# Designing a minibinder for a Bet v I/Major latex protein domain

The target is a Bet v I/Major latex protein domain-containing protein from Pentapetalae.

Target sequence: MGVVTYEMEVATAIPPAKMFKAFVLDSDNLIPKILPQAIKSVVILEGDGGAGTIKQVNFGEGSQFKSVKHRIDGIDLEKFAYSYTVVEGDALMNTLEKISNKIELEASPNGGSVCKSSSTYHTIGDIEIKEEHIKAGKEKAMGMFKAVEAHLLANPDAYN

Starting binder: DYELYEELLSLLKEEIKDRPQFTLKIKMRYPADDDDITISIYVIKNDDDDESELSITLRYNDDGTLEDIEIGYDDDDDDYEDIIEDVIELIENN

Here is the predicted structure of the unmutated complex.
Amino acid sequence: MGVVTYEMEVATAIPPAKMFKAFVLDSDNLIPKILPQAIKSVVILEGDGGAGTIKQVNFGEGSQFKSVKHRIDGIDLEKFAYSYTVVEGDALMNTLEKISNKIELEASPNGGSVCKSSSTYHTIGDIEIKEEHIKAGKEKAMGMFKAVEAHLLANPDAYN
Amino acid sequence: DYELYEELLSLLKEEIKDRPQFTLKIKMRYPADDDDITISIYVIKNDDDDESELSITLRYNDDGTLEDIEIGYDDDDDDYEDIIEDVIELIENN
């Protein structure tokens, strides 16, 4: 089976530093508050919040899954880039070994930003991942992005 | 609607499954203005991320209806001519 890479680009009026602080650096606190049906809680299991940190993400009641563990692979404050890997959890559906993710916020000429993300699904053996699983994951990610965006628009002094 | 995207992706996955020199990249773009949402499928040869051998871009109106389809490919390589023909046939039958 060939390799399939899934990328998304989402434009926003929110400047890159502000969006990165809210959506990436403080997401563990923010998203459970503004979208608890998606994320119930996030718990650090190991590490200090930098590369190598293991987090457990507990999903809310709107999710068909209960939890995953993320490993932080990298944080780049100058490029507004973040990478992490889903290494355990029922969202892997016994069909995936891991899901590698990269996020970068790029400045737009009009003062906003473009959120560029990439996901690579690493299957166990030759198992083919179902497109409905990819679609569900992207819809969830978009929902969280839009919730953070709306929060920042309603609270212009947050995360300055 | 997204039925054509799903049919194209299924066709391309089937056509490349025994051809390890090819990989697929799907890129979804959500612009800031009321500009169209796009989904692009790229067929990449030999993991050369710099240049795709075949690209298909579907543009969608805000209401989710398909507005346009663009197909791009290089004329100078025979390795994927059959793939291009099947893609064009699928698109023309919609």

Every structure here is a computed model, and every verdict on binding is a prediction drawn from such models, not a measurement.

## The first helix and first strand

Design 1 swaps the binder's lysine 13 to arginine, lysine 17 to leucine, methionine 28 to valine and arginine 29 to lysine. With these in the sequence, predicted affinity is far below that of the starting binder, our current lead. On the helix, Arg13 preserves the salt bridge to the target's Glu131, while Leu17 loses a faint contact with its Met1. On the strand, Val28 gives up the target's Lys138 and Lys29 settles against its Glu9. No single swap can be blamed.

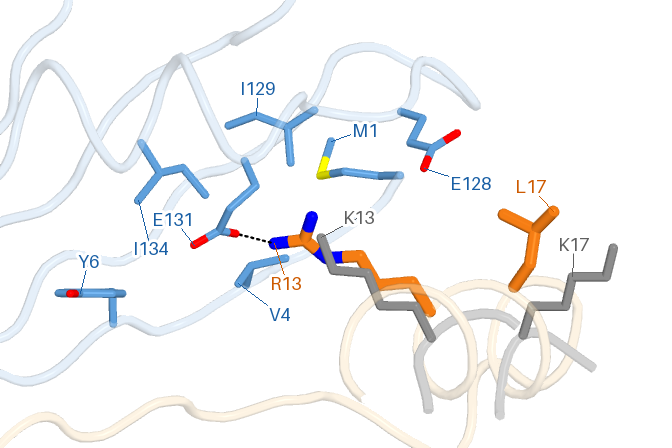
Lysine 13 to arginine and lysine 17 to leucine near the target's Met1 and Glu131, with old side chains gray, new ones orange and target residues blue. Throughout, dashed lines are the polar contacts of just the one model drawn; only those that persist from model to model count as bonds in the text.

Design 2 swaps leucine 24 to phenylalanine, and the binder is predicted to bind less readily. Leu24, on the strand, makes backbone hydrogen bonds to the target's Val3 and Thr5 and rests against its Val4. Phe24 loses those bonds, which suggests that this ring disturbs the pairing of the two strands.

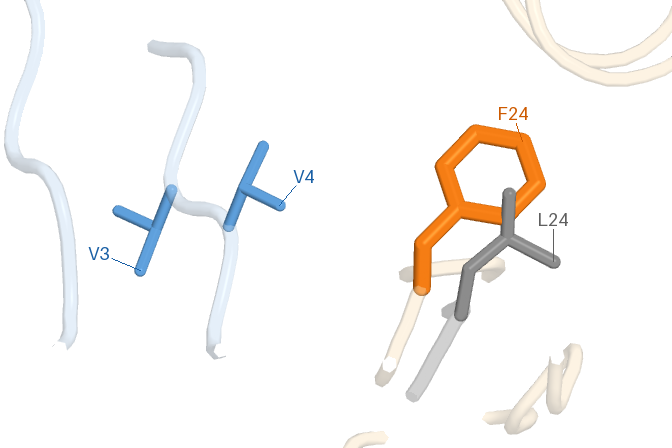
Leucine 24 to phenylalanine, beside the target's Val3 and Val4.

Design 3, threonine 23 to aspartate, makes a better predicted binder than the current lead. This strand position had only grazed the target's Val3. Asp23 lies against the target's Gly2 and Val3 and hydrogen-bonds to the Val3 backbone, while the binder's Lys13 and Ile16 pick up the target's Met1. A short hydrogen-bond acceptor plausibly helps pin down the target's N-terminus. This becomes the current lead.

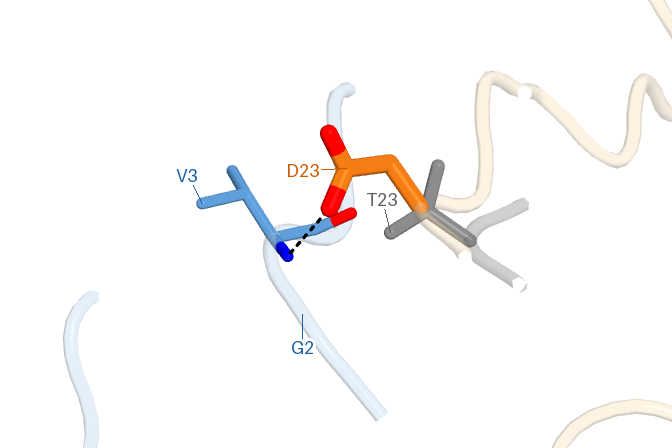
Threonine 23 to aspartate, beside the target's Gly2 and Val3.

## Around the target's N-terminus

Design 4 swaps aspartate 18 to glutamate, arginine 19 to tyrosine, phenylalanine 22 to tyrosine and lysine 25 to glutamate. Predicted binding goes sharply downward. The binder docks differently: loop positions 18 and 19 lose their light touch on the target's N-terminus, and strand position 22 its backbone bond to Gly2 there. Glu25 abandons lysine's salt bridge with the target's Glu7 and sits by its Val3. Charge repulsion may contribute, though that swap is not isolated.

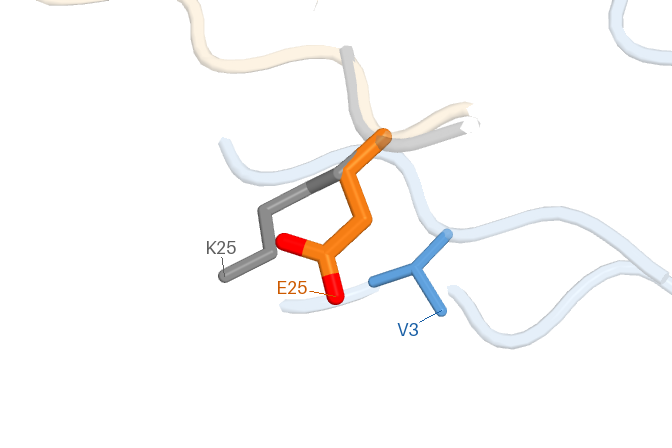
Lysine 25 to glutamate by the target's Val3, with the old binder laid onto the new pose.

Design 5 swaps leucine 9 to phenylalanine, isoleucine 16 to leucine, leucine 24 to tryptophan and arginine 29 to lysine. The prediction places it far below the current lead. On the helix, Phe9 adds the target's Ile134, but Leu16 lets go of its Met1 and Lys13 loses its salt bridge. Lys29 drops arginine's salt bridge to the target's Glu9. Trp24 keeps its backbone bonds, so bulk alone at position 24 need not break the pairing.

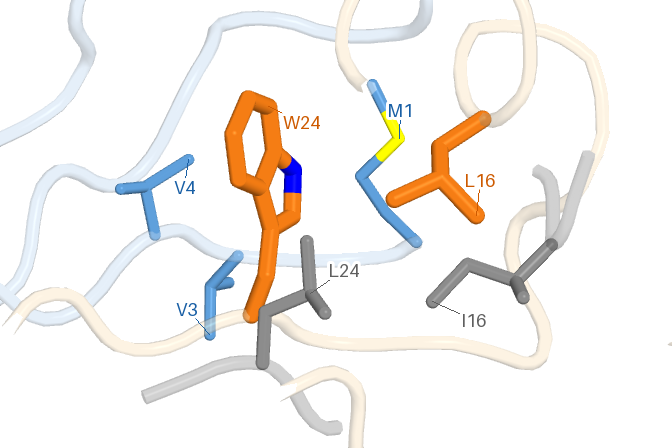
Leucine 24 to tryptophan and isoleucine 16 to leucine, near the target's Met1, Val3 and Val4.

## The strand, its flanking loops and the helix

Should alanine 32 be swapped to glutamate, as in design 6, recognition of the target is expected to stay about the same. In the loop after the strand, alanine only brushes the target's Ala11. Glutamate reaches both Ala11 and Ala13, but neither offers it a complementary charge. The swap is not kept.

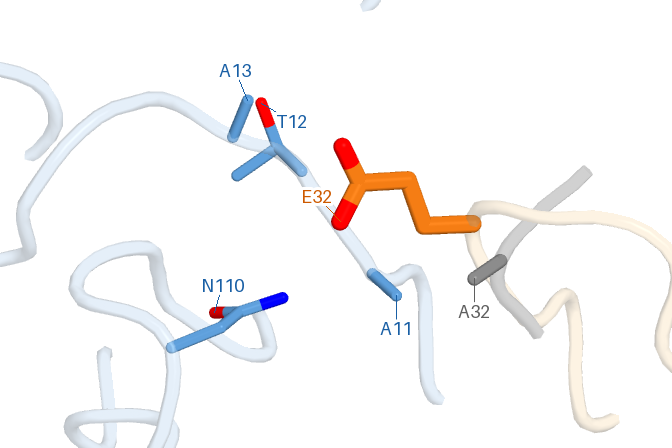
Alanine 32 to glutamate, near the target's Ala11 and Ala13.

Design 7 swaps lysine 13 to leucine, lysine 17 to histidine, methionine 28 to valine and arginine 29 to isoleucine. Once these are in place, predicted affinity is higher. Leu13 trades lysine's contacts, including the Glu131 salt bridge, for a seat against the target's Ile129, Lys130 and Glu131. His17 keeps a backbone bond to the target's Met1 and adds its Glu128, and the binder's Glu6 now meets the target's Lys135.

On the strand, Val28 exchanges the target's Lys138 for its Tyr6, and Ile29 touches its Glu9 without a salt bridge. Both are β-branched residues, which suit strands. Closer packing seems to outweigh the lost ion pairs, but the credit belongs to the group, and Val28 also appeared in design 1. All four carry forward in the new current lead.

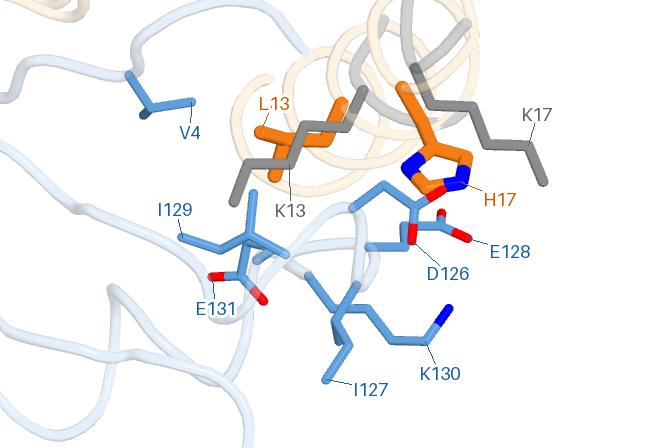
Lysine 13 to leucine and lysine 17 to histidine near the target's Glu128, Ile129, Lys130 and Glu131, with the old binder laid onto the new pose.

Design 8 swaps asparagine 46 to lysine, and the modelled binder binds much as before. This loop position goes from no stable contact to a glancing one with the target's Gly2, apparently too little to matter. The current lead stands.

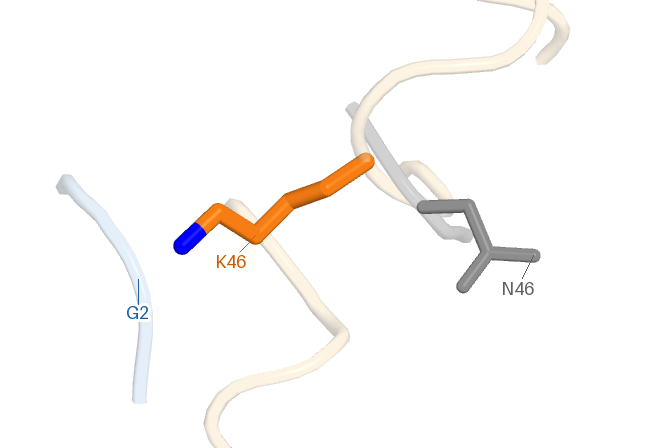
Asparagine 46 to lysine, near the target's Gly2.

Design 9 swaps serine 10 to asparagine, histidine 17 to glutamate, valine 28 to tyrosine and tyrosine 30 to valine, making a poorer predicted binder than the current lead. On the helix, Asn10 leans on the target's Glu131, and Glu17 puts a negative charge beside its Glu128. On the strand, Val30 loses the target's Met8 and Met142, although Tyr28 now reaches both. The like charges or the relocated ring could be responsible.

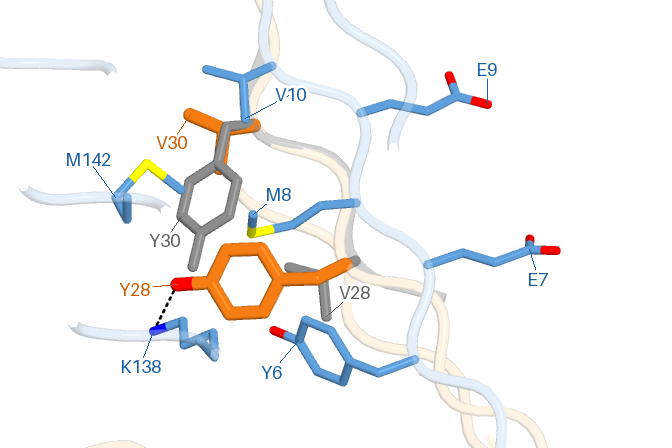
Valine 28 to tyrosine and tyrosine 30 to valine, near the target's Tyr6, Met8, Val10 and Met142.

## The loops at the interface rim

Design 10 swaps alanine 32 to serine, and predicted binding moves in neither direction. Like alanine, serine just skims the target's Ala11. Together with design 6, this suggests a permissive loop position. Alanine stays.

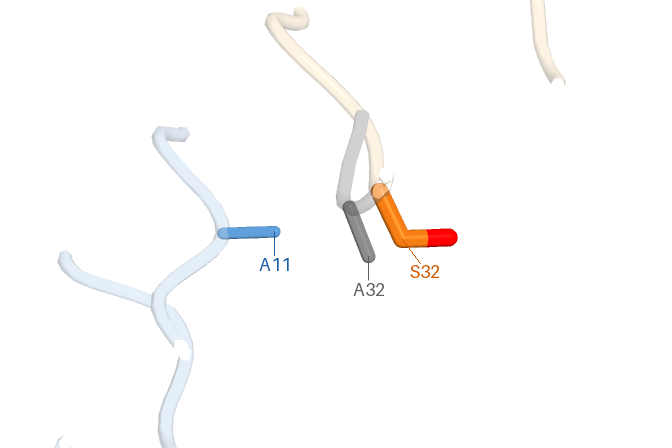
Alanine 32 to serine, beside the target's Ala11.

Design 11, arginine 19 to glutamate, is computed to be about level with the current lead. Arg19 hovers by the target's Met1 and Gly2, whereas Glu19 makes a backbone hydrogen bond to that methionine. Side-chain charge seems to matter little in this loop, and the swap is left behind.

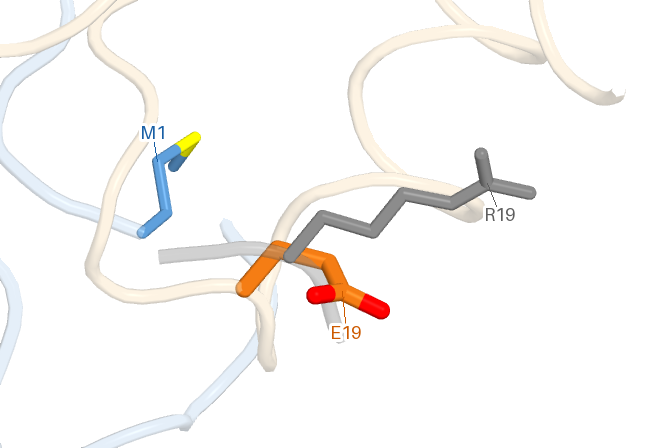
Arginine 19 to glutamate, beside the target's Met1.

Should glutamate 6 go to aspartate, isoleucine 16 to valine, arginine 19 to tyrosine and glutamate 51 to lysine, as in design 12, predicted recognition continues essentially unaltered. On the helix, Asp6 preserves both the salt bridge to the target's Lys135 and the like-charge approach to its Glu131, while Val16 sits closer against its Met1. In the loops, Tyr19 stays peripheral and position 51 stays out of contact. None is kept.

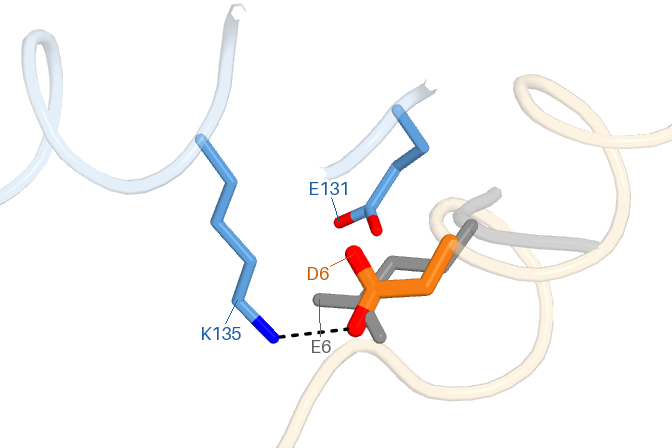
Glutamate 6 to aspartate, by the target's Glu131 and Lys135.

## Along the paired strands

Design 13 swaps glutamate 14 to asparagine, leucine 24 to isoleucine, lysine 27 to asparagine and tyrosine 30 to lysine. With these in, predicted affinity is about unchanged. Asn14, on the helix, gains hydrogen bonds to the target's Glu128, and Ile24 adds its Met1 and Val4. Asn27 trades a salt bridge with the target's Glu9 for a hydrogen bond to its Glu7. Lys30 loses tyrosine's hydrophobic contacts and a backbone bond to the target's Ala11. Gains and losses may cancel, and the current lead stands.

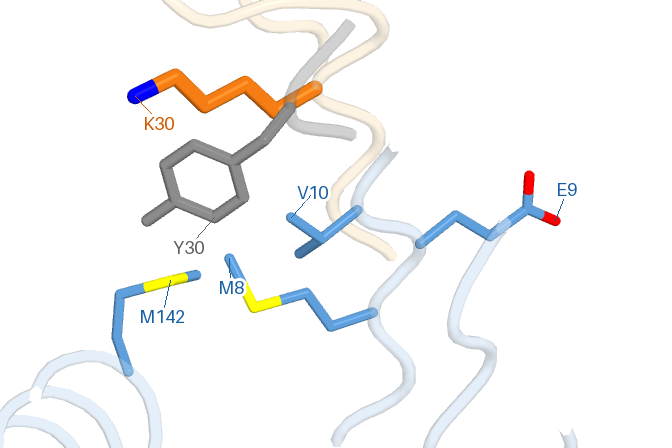
Tyrosine 30 to lysine, near the target's Met8, Glu9, Val10 and Met142.

Design 14 swaps serine 10 to phenylalanine, lysine 25 to alanine, isoleucine 26 to methionine and lysine 27 to phenylalanine, and is predicted to bind far less readily. No reliable docking emerges, so the new contacts are unknown. In the current lead, Ser10 lies near the target's Glu131, Ile26 rests on its Tyr6, and the two lysines face its Glu7 and Glu9. Removing both positive charges opposite that acidic strand is one possible cause.

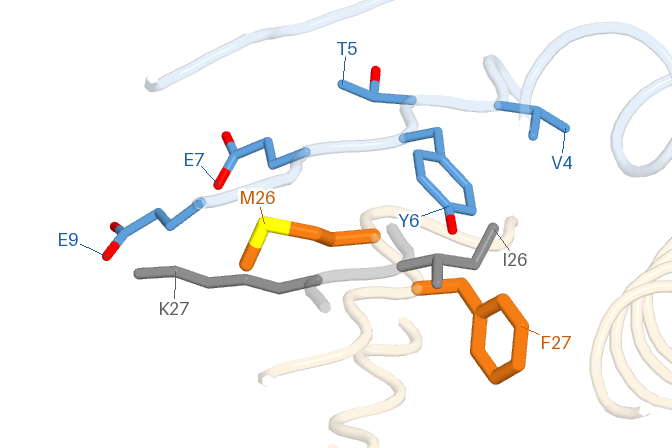
Isoleucine 26 to methionine and lysine 27 to phenylalanine near the target's Tyr6, Glu7 and Glu9, with the variant laid onto the earlier design's pose.

Design 15, aspartate 23 to glutamine, gives a predicted binder roughly equivalent to the current lead. Gln23 loses the hydrogen bond to the target's Val3 backbone and keeps only a faint contact. That bond is therefore probably dispensable here, and may not be the whole explanation for design 3. Aspartate stays.

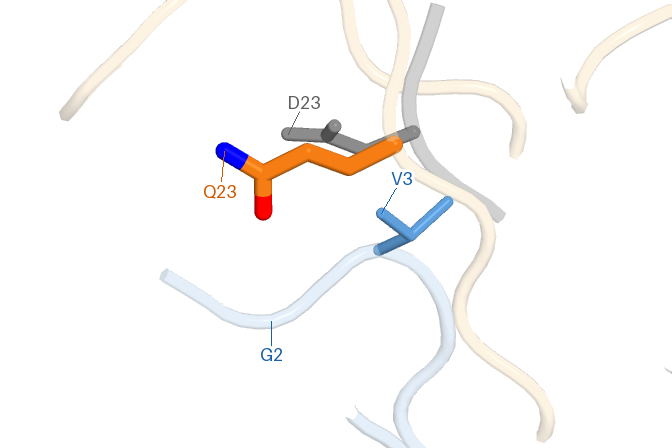
Aspartate 23 to glutamine, beside the target's Gly2 and Val3.

Design 16 swaps glutamate 14 to asparagine, phenylalanine 22 to asparagine, lysine 25 to arginine and tyrosine 30 to methionine. Predicted binding heads steeply downward. The model cannot place this binder with confidence, so contacts cannot explain the drop. The original residues lay by the target's Glu128, Gly2, Glu7 and Met8, respectively. Design 13 tolerated Asn14 and the loss of Tyr30, which casts some suspicion on strand positions 22 and 25.

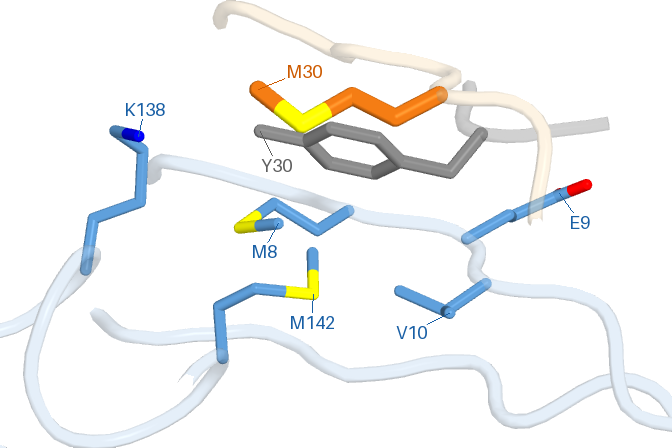
Tyrosine 30 to methionine, near the target's Met8, Val10 and Met142.

## What the target wants

The best overall is design 7, carrying Leu13, His17, Asp23, Val28 and Ile29. It is predicted to bind far better than the start, with a confidently modelled interface.

Final binder: DYELYEELLSLLLEEIHDRPQFDLKIKVIYPADDDDITISIYVIKNDDDDESELSITLRYNDDGTLEDIEIGYDDDDDDYEDIIEDVIELIENN

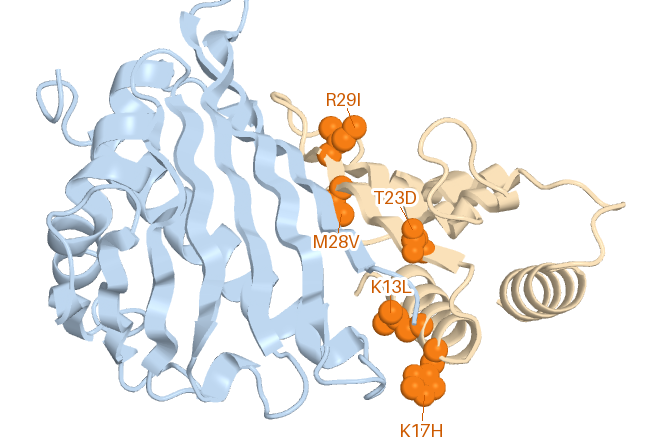
The whole final complex, with the target pale blue, the binder pale orange and side chains that differ from the start as orange spheres.

The predictions favor a paired strand, with binder positions 24, 26, 28 and 30 making backbone bonds along the target's Val3 to Ala11. Aliphatic side chains suit the first three. Tyr30 covers the target's Met8, Val10 and Met142, though it is replaceable in at least one combination. Aspartate or glutamine serves at 23, and lysines at 25 and 27 complement the target's Glu7 and Glu9.

On the binder's helix, they favor an acid at 6 for the target's Lys135, leucines at 9 and 13 against its Glu131 region, and histidine at 17 by its Glu128. Binder loop positions 19, 32 and 46 appear forgiving.

The clearest thing to avoid is phenylalanine at binder position 24. An acid at 17 and any replacement of Phe22 or Lys25 also accompany weaker predicted binding, although none of those was tested alone.